Nanobody design against a bacterial DUF4286 family protein

Target, a bacterial DUF4286 family protein: MSLYYIISCDAVPGEEENLDEFLSQRAVPFWVSQPGVRAVQVLGTILSDDSKRLIIIEVADLEDLERIQAQREHRHLRRQLLAYAGHATSQIYYTVAFVSAP

Starting nanobody, numbered sequentially along the chain: EVQLVESGGGLVQPGGSLRLSCTASGMISDLNEMGWYRQAPGNQRELAATITSDGSTEYADSVKGRFTISRDKNTVYLQMNSLKPEDTAVYYCHLIEYDEGGDGRSYWGQGTQVTVSS

Co-folded model of the target and the binder:
Amino acid sequence: MSLYYIISCDAVPGEEENLDEFLSQRAVPFWVSQPGVRAVQVLGTILSDDSKRLIIIEVADLEDLERIQAQREHRHLRRQLLAYAGHATSQIYYTVAFVSAP
Amino acid sequence: EVQLVESGGGLVQPGGSLRLSCTASGMISDLNEMGWYRQAPGNQRELAATITSDGSTEYADSVKGRFTISRDKNTVYLQMNSLKPEDTAVYYCHLIEYDEGGDGRSYWGQGTQVTVSS
Repeated sequence: MSLYYIISCDAVPGEEENLDEFLSQRAVPFWVSQPGVRAVQVLGTILSDDSKRLIIIEVADLEDLERIQAQREHRHLRRQLLAYAGHATSQIYYTVAFVSAP
Repeated sequence: EVQLVESGGGLVQPGGSLRLSCTASGMISDLNEMGWYRQAPGNQRELAATITSDGSTEYADSVKGRFTISRDKNTVYLQMNSLKPEDTAVYYCHLIEYDEGGDGRSYWGQGTQVTVSS
């Protein structure tokens, strides 16, 4: 059963394109390349005037997440994220329910 | 709200030195990182140097050996030696505060101009 590491952030005004470029060119490739990561999604909002992004990282277990977070490159990515976003929060989720539509 | 106050920029000849300083006002978390980014005209803002609250430092390759970052509590310093025209940029102080959960909030200074020219 996967865990979901979800990071929420907002771009500093005027940095929206730089944040999206960073997420697509640096953050996603880093996470998806890591052993134990099953998927990476980056979501934005619709019908709002914010620049909020959710980075959803599906990992096999907590040991994998902790190993990845201990890497020097992960610290570099977190610093760079906060250069384009003024605030970032995160939490680790497990699946309470899941059903696929036919 | 945290404010960053920068100083030390200016005009200097190639080979010269400058020292930048930045003080974070207010209460900041014990786990934090302060540093300097720079932006030349027509370029993206790039990291120059950073130092964590426990003293770990990191430098861009382009400044290694010439720039030294240091800190005293909530004040960070950037000693810039052997300056080159390529170092001409606006230098921005950057602070990241981390809480116990690892969440982060960042702050930027207004920037200070460094110009290296004859």

All structures and binding outcomes described here are computational predictions rather than measurements.

Step 1. G102D/R105Y, both in the binder's CDR3, is predicted to improve binding over the starting design. Gly102 offers only a backbone hydrogen bond to target Arg78. Asp102 lies against target strand residues Tyr5 and Ile7 and hydrogen bonds to Tyr5, Gln69 and His74, polar partners well suited to a carboxylate. Tyr105 packs and hydrogen bonds with target His87, as the arginine did. The new contacts point to Asp102, although this pair cannot separate the two effects. Both replacements are carried forward.

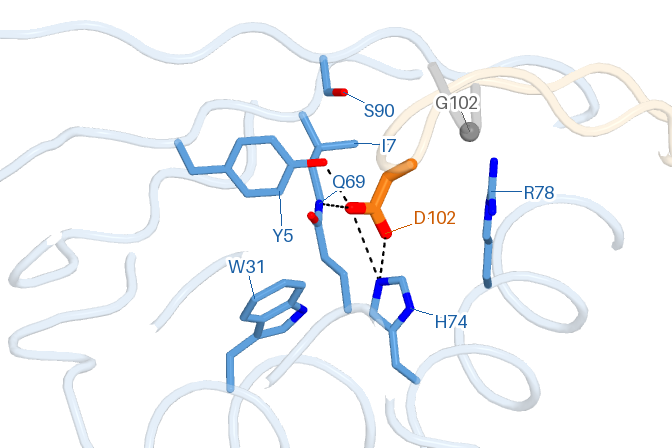
G102D near target Tyr5, Ile7, Gln69 and His74, with the old binder laid onto the new pose, the old side chain in gray, the new in orange and target residues in blue. Here and below, any dashes link polar atoms that lie close in one sampled model; the text counts only contacts that most of the models share.

Step 2. E33Y/G104K is predicted to impair binding severely relative to the best design so far. Glu33 in CDR1 forms a salt bridge with target Arg79, and Gly104 in CDR3 pairs its backbone with target Ala88. The variant cannot be placed reliably, so its contacts are unknown. Losing the acid or crowding the backbone pairing could each be responsible, and neither replacement is kept.

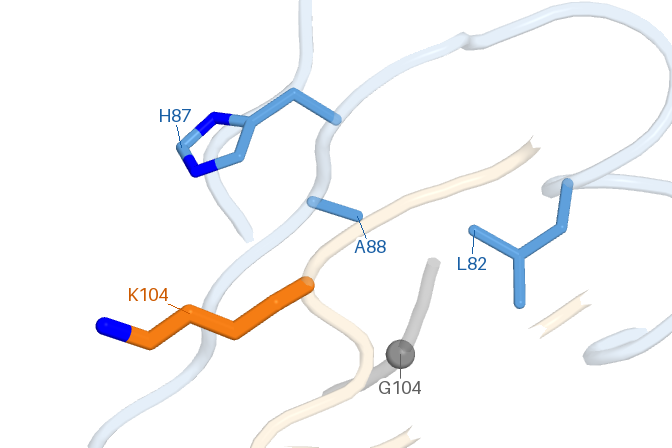
G104K with target Leu82, His87 and Ala88.

Step 3. With E33L/E58L, predicted affinity decreases sharply. Glu33 and the CDR2 residue Glu58 both form salt bridges with target Arg79, and Glu58 also packs and hydrogen bonds with target His76. No dependable pose emerges for the variant. Leucine supplies neither charge nor side-chain hydrogen bonds, so the pair probably leaves this arginine-rich helix without suitable partners. Both glutamates stay.

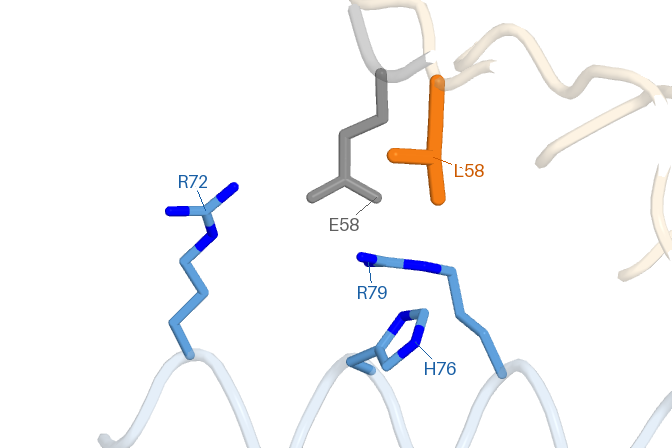
E58L with target Arg72, His76 and Arg79.

Step 4. D102N/S106R ranks far lower and is dropped. Asparagine keeps the shape of Asp102 but removes its charge from the network with target Tyr5, Gln69 and His74. Ser106 in CDR3 touches target Leu82 and bonds to the backbones of Leu82 and Gly86, a site that may not suit a long, charged arginine. The variant's placement is too uncertain to distinguish these explanations.

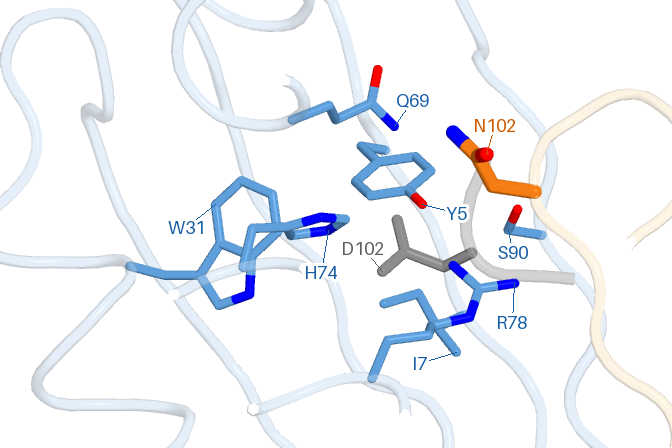
D102N with target Tyr5, Ile7, Gln69 and His74.

Step 5. I96L/Y105M is predicted to be tolerated, ranking about level with the best design so far. Leu96 in CDR3 rests on target Arg79 and Leu82 just as isoleucine does. Met105 still covers target His87 but gives up the hydrogen bond, which suggests that packing may suffice here. Elsewhere, binder Glu33 and Glu58 gain salt bridges to target Arg75, while binder His94 leaves target Ala83. With no net gain, the pair is not adopted.

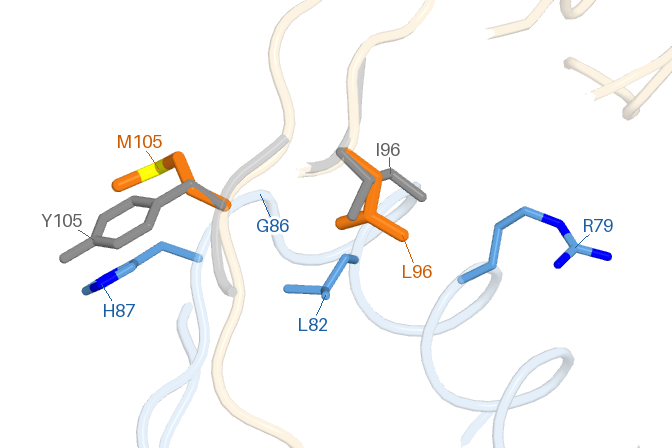
I96L/Y105M with target Arg79, Leu82, Gly86 and His87.

Step 6. The I96F/D103L variant is predicted to bind much more weakly. Asp103 in CDR3 packs against target Thr89 and hydrogen bonds to both the backbone and side chain of target Ser90, bonds that a leucine side chain cannot make. Phenylalanine may also be too bulky for the place Ile96 occupies beside the target helix. Both ideas remain conjecture because no reliable complex is obtained, and the pair is discarded.

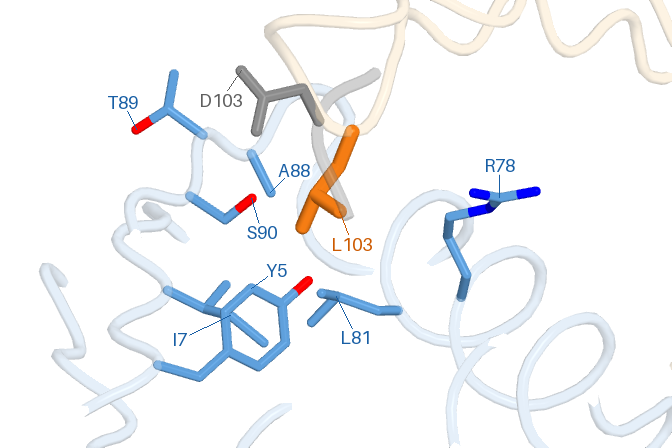
D103L with target Arg78, Ala88, Thr89 and Ser90.

Step 7. E33Y/Y105S is predicted to be strongly damaging. Tyr33 lies against target Arg79 but cannot reproduce the salt bridge. Ser105 keeps a hydrogen bond to target His87 while losing the packing, the reverse of methionine in step 5. A new salt bridge from binder Asp102 to target Arg78 does not rescue the design. All three variants lacking Glu33 rank far lower, which suggests that its charge matters, though each carries a second change. Neither replacement is retained.

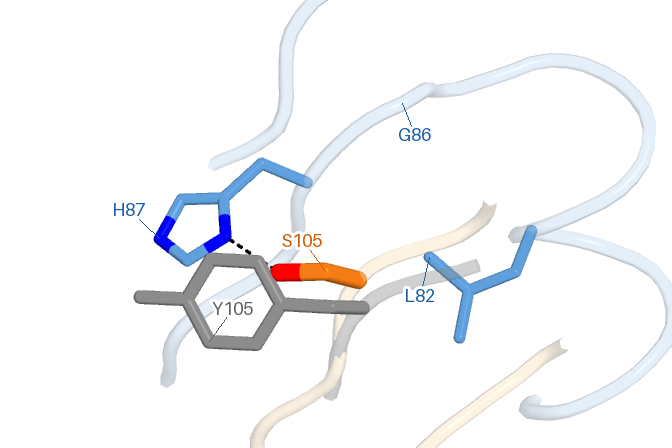
Y105S with target Leu82, Gly86 and His87.

Step 8. With S106I alone, predicted affinity increases. Ile106 gives up the serine's hydrogen bond to the backbone of target Leu82, but packs on both Leu82 and the loop residue Gly86 and preserves the backbone bond to Gly86. A branched hydrocarbon probably covers this nonpolar patch better than a hydroxyl does. In the framework, binder Tyr37 gains a hydrogen bond to target Gln80 and binder Leu47 meets target Arg79, while the Glu58 salt bridge to that arginine disappears. This becomes the best design so far.

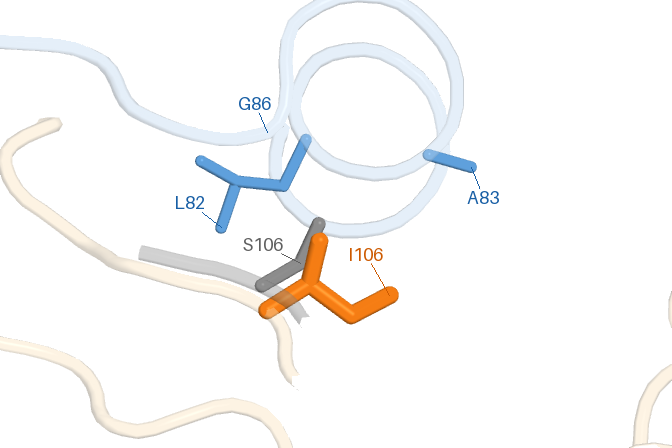
S106I with target Leu82, Ala83 and Gly86.

Step 9. G104P/I106M is predicted to impair binding greatly. Pro104 touches target Leu82, but the backbone bond to target Ala88 is gone, consistent with proline's rigid ring and missing amide hydrogen. Met106 keeps the bond to target Gly86 and packs on Leu82 and Ala83. Binder Asp99 and Gly101 lose their backbone bonds to target Arg78, and Asp102 loses its backbone bond to target Tyr5. The proline may be reshaping the loop, though methionine could contribute. The pair is set aside.

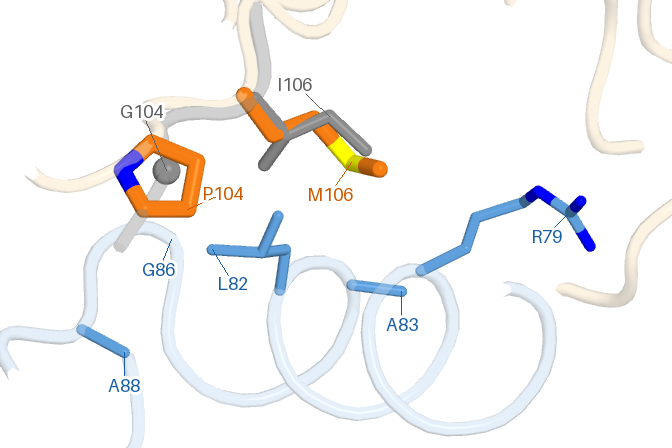
G104P/I106M with target Leu82, Ala83, Gly86 and Ala88.

Step 10. I96V/Y105L is predicted to be advantageous. The smaller Val96 only grazes target Arg79 and Leu82, whereas Ile96 rests on Arg79. Leu105 takes over the tyrosine's packing on target His87. These local contacts do not explain the gain. It may come from a small repositioning, since binder Glu33 adds a salt bridge to target Arg75, Tyr37 a hydrogen bond to target Arg79, and Asp102 packing on target Arg78. Both replacements join the best design so far.

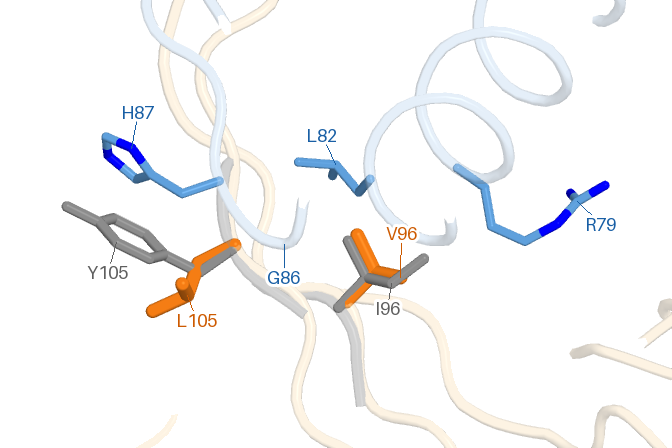
I96V/Y105L with target Arg79, Leu82, Gly86 and His87.

Step 11. D102S on its own lowers predicted affinity greatly. Ser102 retains a hydrogen bond to target Tyr5 and a backbone bond to target Ser90, but loses the bonds to Gln69 and His74 and the packing on Tyr5, Ile7 and Arg78. The salt bridge between binder Glu33 and target Arg75 also goes. This single replacement isolates the value of Asp102, whose reach and charge a short, neutral side chain apparently cannot match. Aspartate stays.

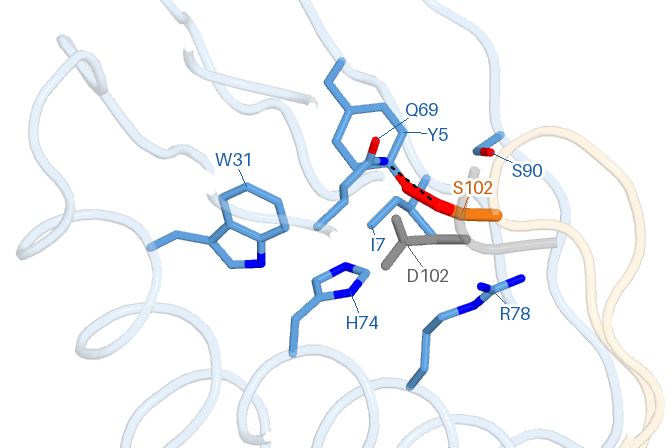
D102S with target Tyr5, Ile7, Gln69, His74 and Ser90.

Step 12. Y98D/D99Q, in CDR3, is predicted to bind far more weakly. Tyr98 lies across target Arg75 and Arg78, whereas Asp98 touches only Arg75 and forms no salt bridge despite its charge. Gln99 makes no lasting contact, so the backbone bond from Asp99 to target Arg78 is lost. Binder Gly101 also releases Arg78, and Asp102 loses its hydrogen bonds to target Tyr5. A broad ring may suit these arginines better than another acid, but the change at 99 could equally unsettle the loop. Neither is kept.

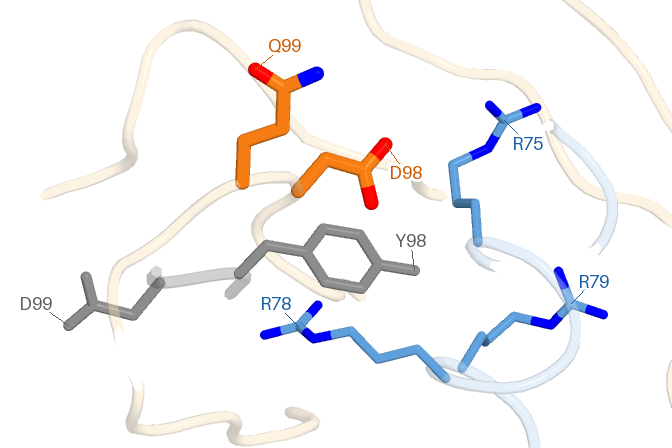
Y98D/D99Q with target Arg75, Arg78 and Arg79.

Step 13. G104S/L105Q ranks much lower and is not carried forward. Ser104 keeps the backbone pairing with target Ala88, touches Leu82 and adds a hydrogen bond to Arg78. Gln105 still packs on target His87 and bonds to the backbone of Gly86. Yet the backbone bonds from binder Asp99, Gly101 and Asp102 that vanish in step 9 vanish again. Even a small side chain at 104 may displace the loop, so that local gains cost contacts further along, although the glutamine's share is unknown.

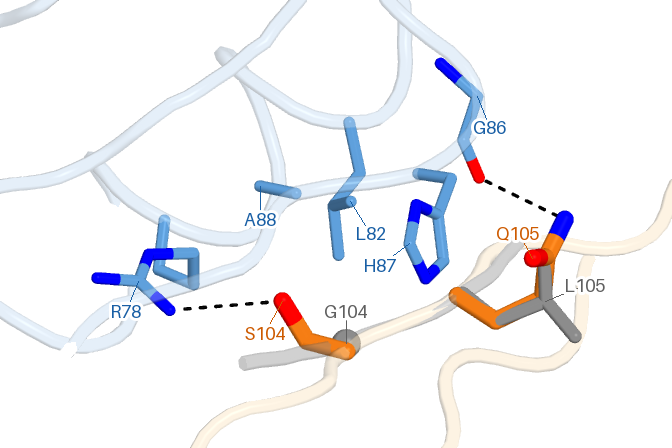
G104S/L105Q with target Arg78, Leu82, Gly86, His87 and Ala88.

Step 14. E58P/D99G is predicted to be highly damaging. Pro58 scarcely reaches target His76, which Glu58 both packs against and hydrogen bonds to. Gly99 preserves the backbone bond to target Arg78. Binder Glu33 loses its salt bridge to target Arg75, and Tyr37 its bonds to target Arg79 and Gln80. The proline plausibly loosens the fit along this helix, but added flexibility at 99 may also matter. The pair is rejected.

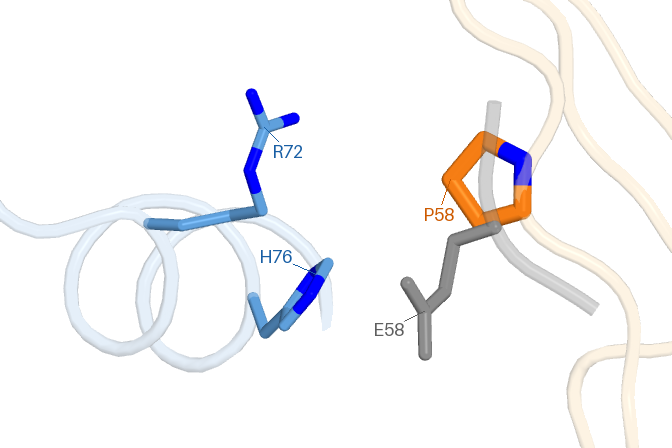
E58P with target Arg72 and His76.

Step 15. G104H alone is predicted to impair binding severely. The variant has no trustworthy pose to compare with the backbone pairing between Gly104 and target Ala88. Together with the lysine, proline and serine variants, this isolated replacement suggests that the position needs glycine's small size or backbone freedom. Glycine is retained.

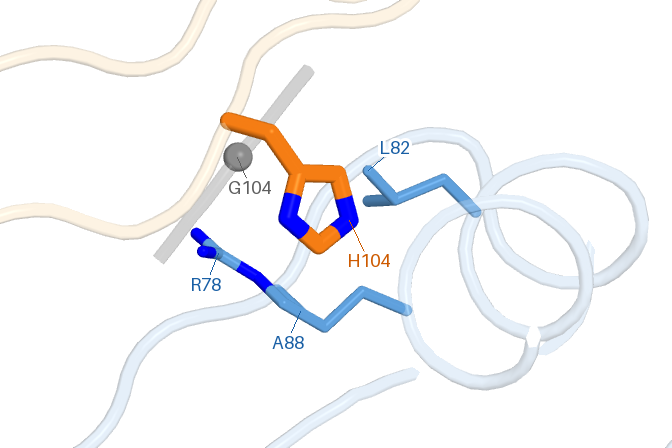
G104H with target Arg78, Leu82 and Ala88, the variant laid onto the earlier design's pose.

Step 16. With D102G/I106S, which restores two starting residues, predicted affinity decreases steeply. Gly102 trades the network around target Tyr5, Gln69 and His74 for a backbone bond to Arg78. Ser106 regains its bond to the backbone of target Leu82 but stops packing on Gly86. Binder Asp99 and Gly101 also let go of target Arg78. The result agrees with steps 8 and 11, which separately favor Ile106 and Asp102, and both residues stay.

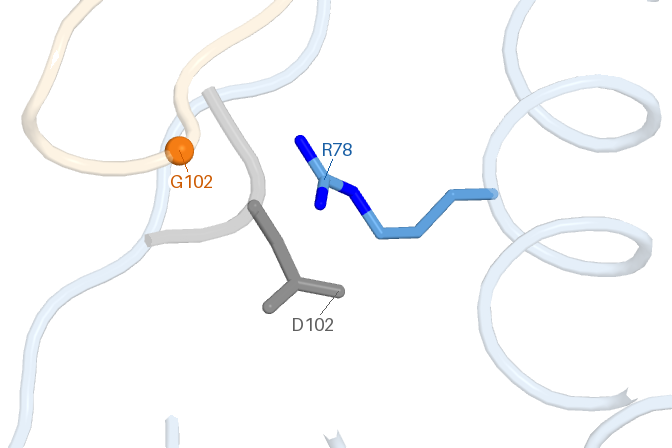
D102G with target Arg78, the old binder laid onto the new pose.

The best design overall comes from step 10 and carries I96V/G102D/R105L/S106I relative to the start. It is predicted to bind far more tightly than the starting nanobody, with a confidently modelled interface.

Final sequence: EVQLVESGGGLVQPGGSLRLSCTASGMISDLNEMGWYRQAPGNQRELAATITSDGSTEYADSVKGRFTISRDKNTVYLQMNSLKPEDTAVYYCHLVEYDEGDDGLIYWGQGTQVTVSS

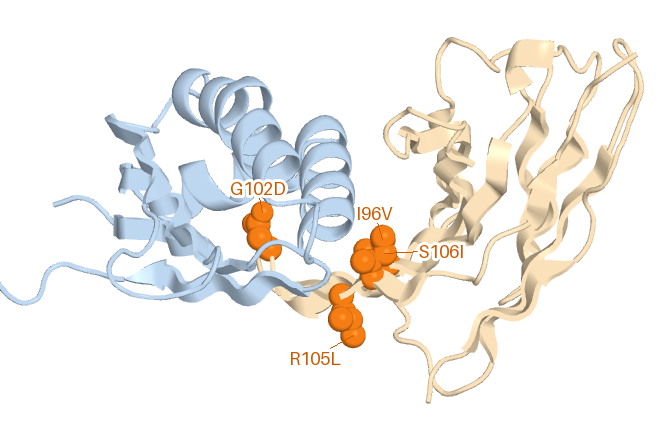
The whole final complex, with the target in pale blue, the binder in pale orange and side chains that differ from the start as orange spheres.

Against this target, the predictions favor a CDR3 that anchors among polar residues and then follows the backbone of the strand from His87 to Ser90. The clearest preferences, each supported by a single replacement, are aspartate at binder position 102 to engage target Tyr5, Gln69 and His74, glycine at 104 to pair with target Ala88, and isoleucine over serine at 106 to cover target Leu82 and Gly86.

Paired replacements give weaker support for the rest. On the binder, they favor keeping Asp103 against target Ser90, Glu33 against Arg75 and Arg79, Glu58 against His76, and Tyr98 and Asp99 beside Arg78. Position 105 accepts leucine, methionine or tyrosine over target His87, and position 96 accepts a modest aliphatic side chain. Binder framework residues Tyr37, Gln44, Leu47 and Trp108 also contact the target, but their preferences are untested.

The predictions argue against removing the interface acids, adding any side chain at 104, or pursuing a local hydrogen bond at the expense of the loop's backbone bonds to target Arg78 and Tyr5.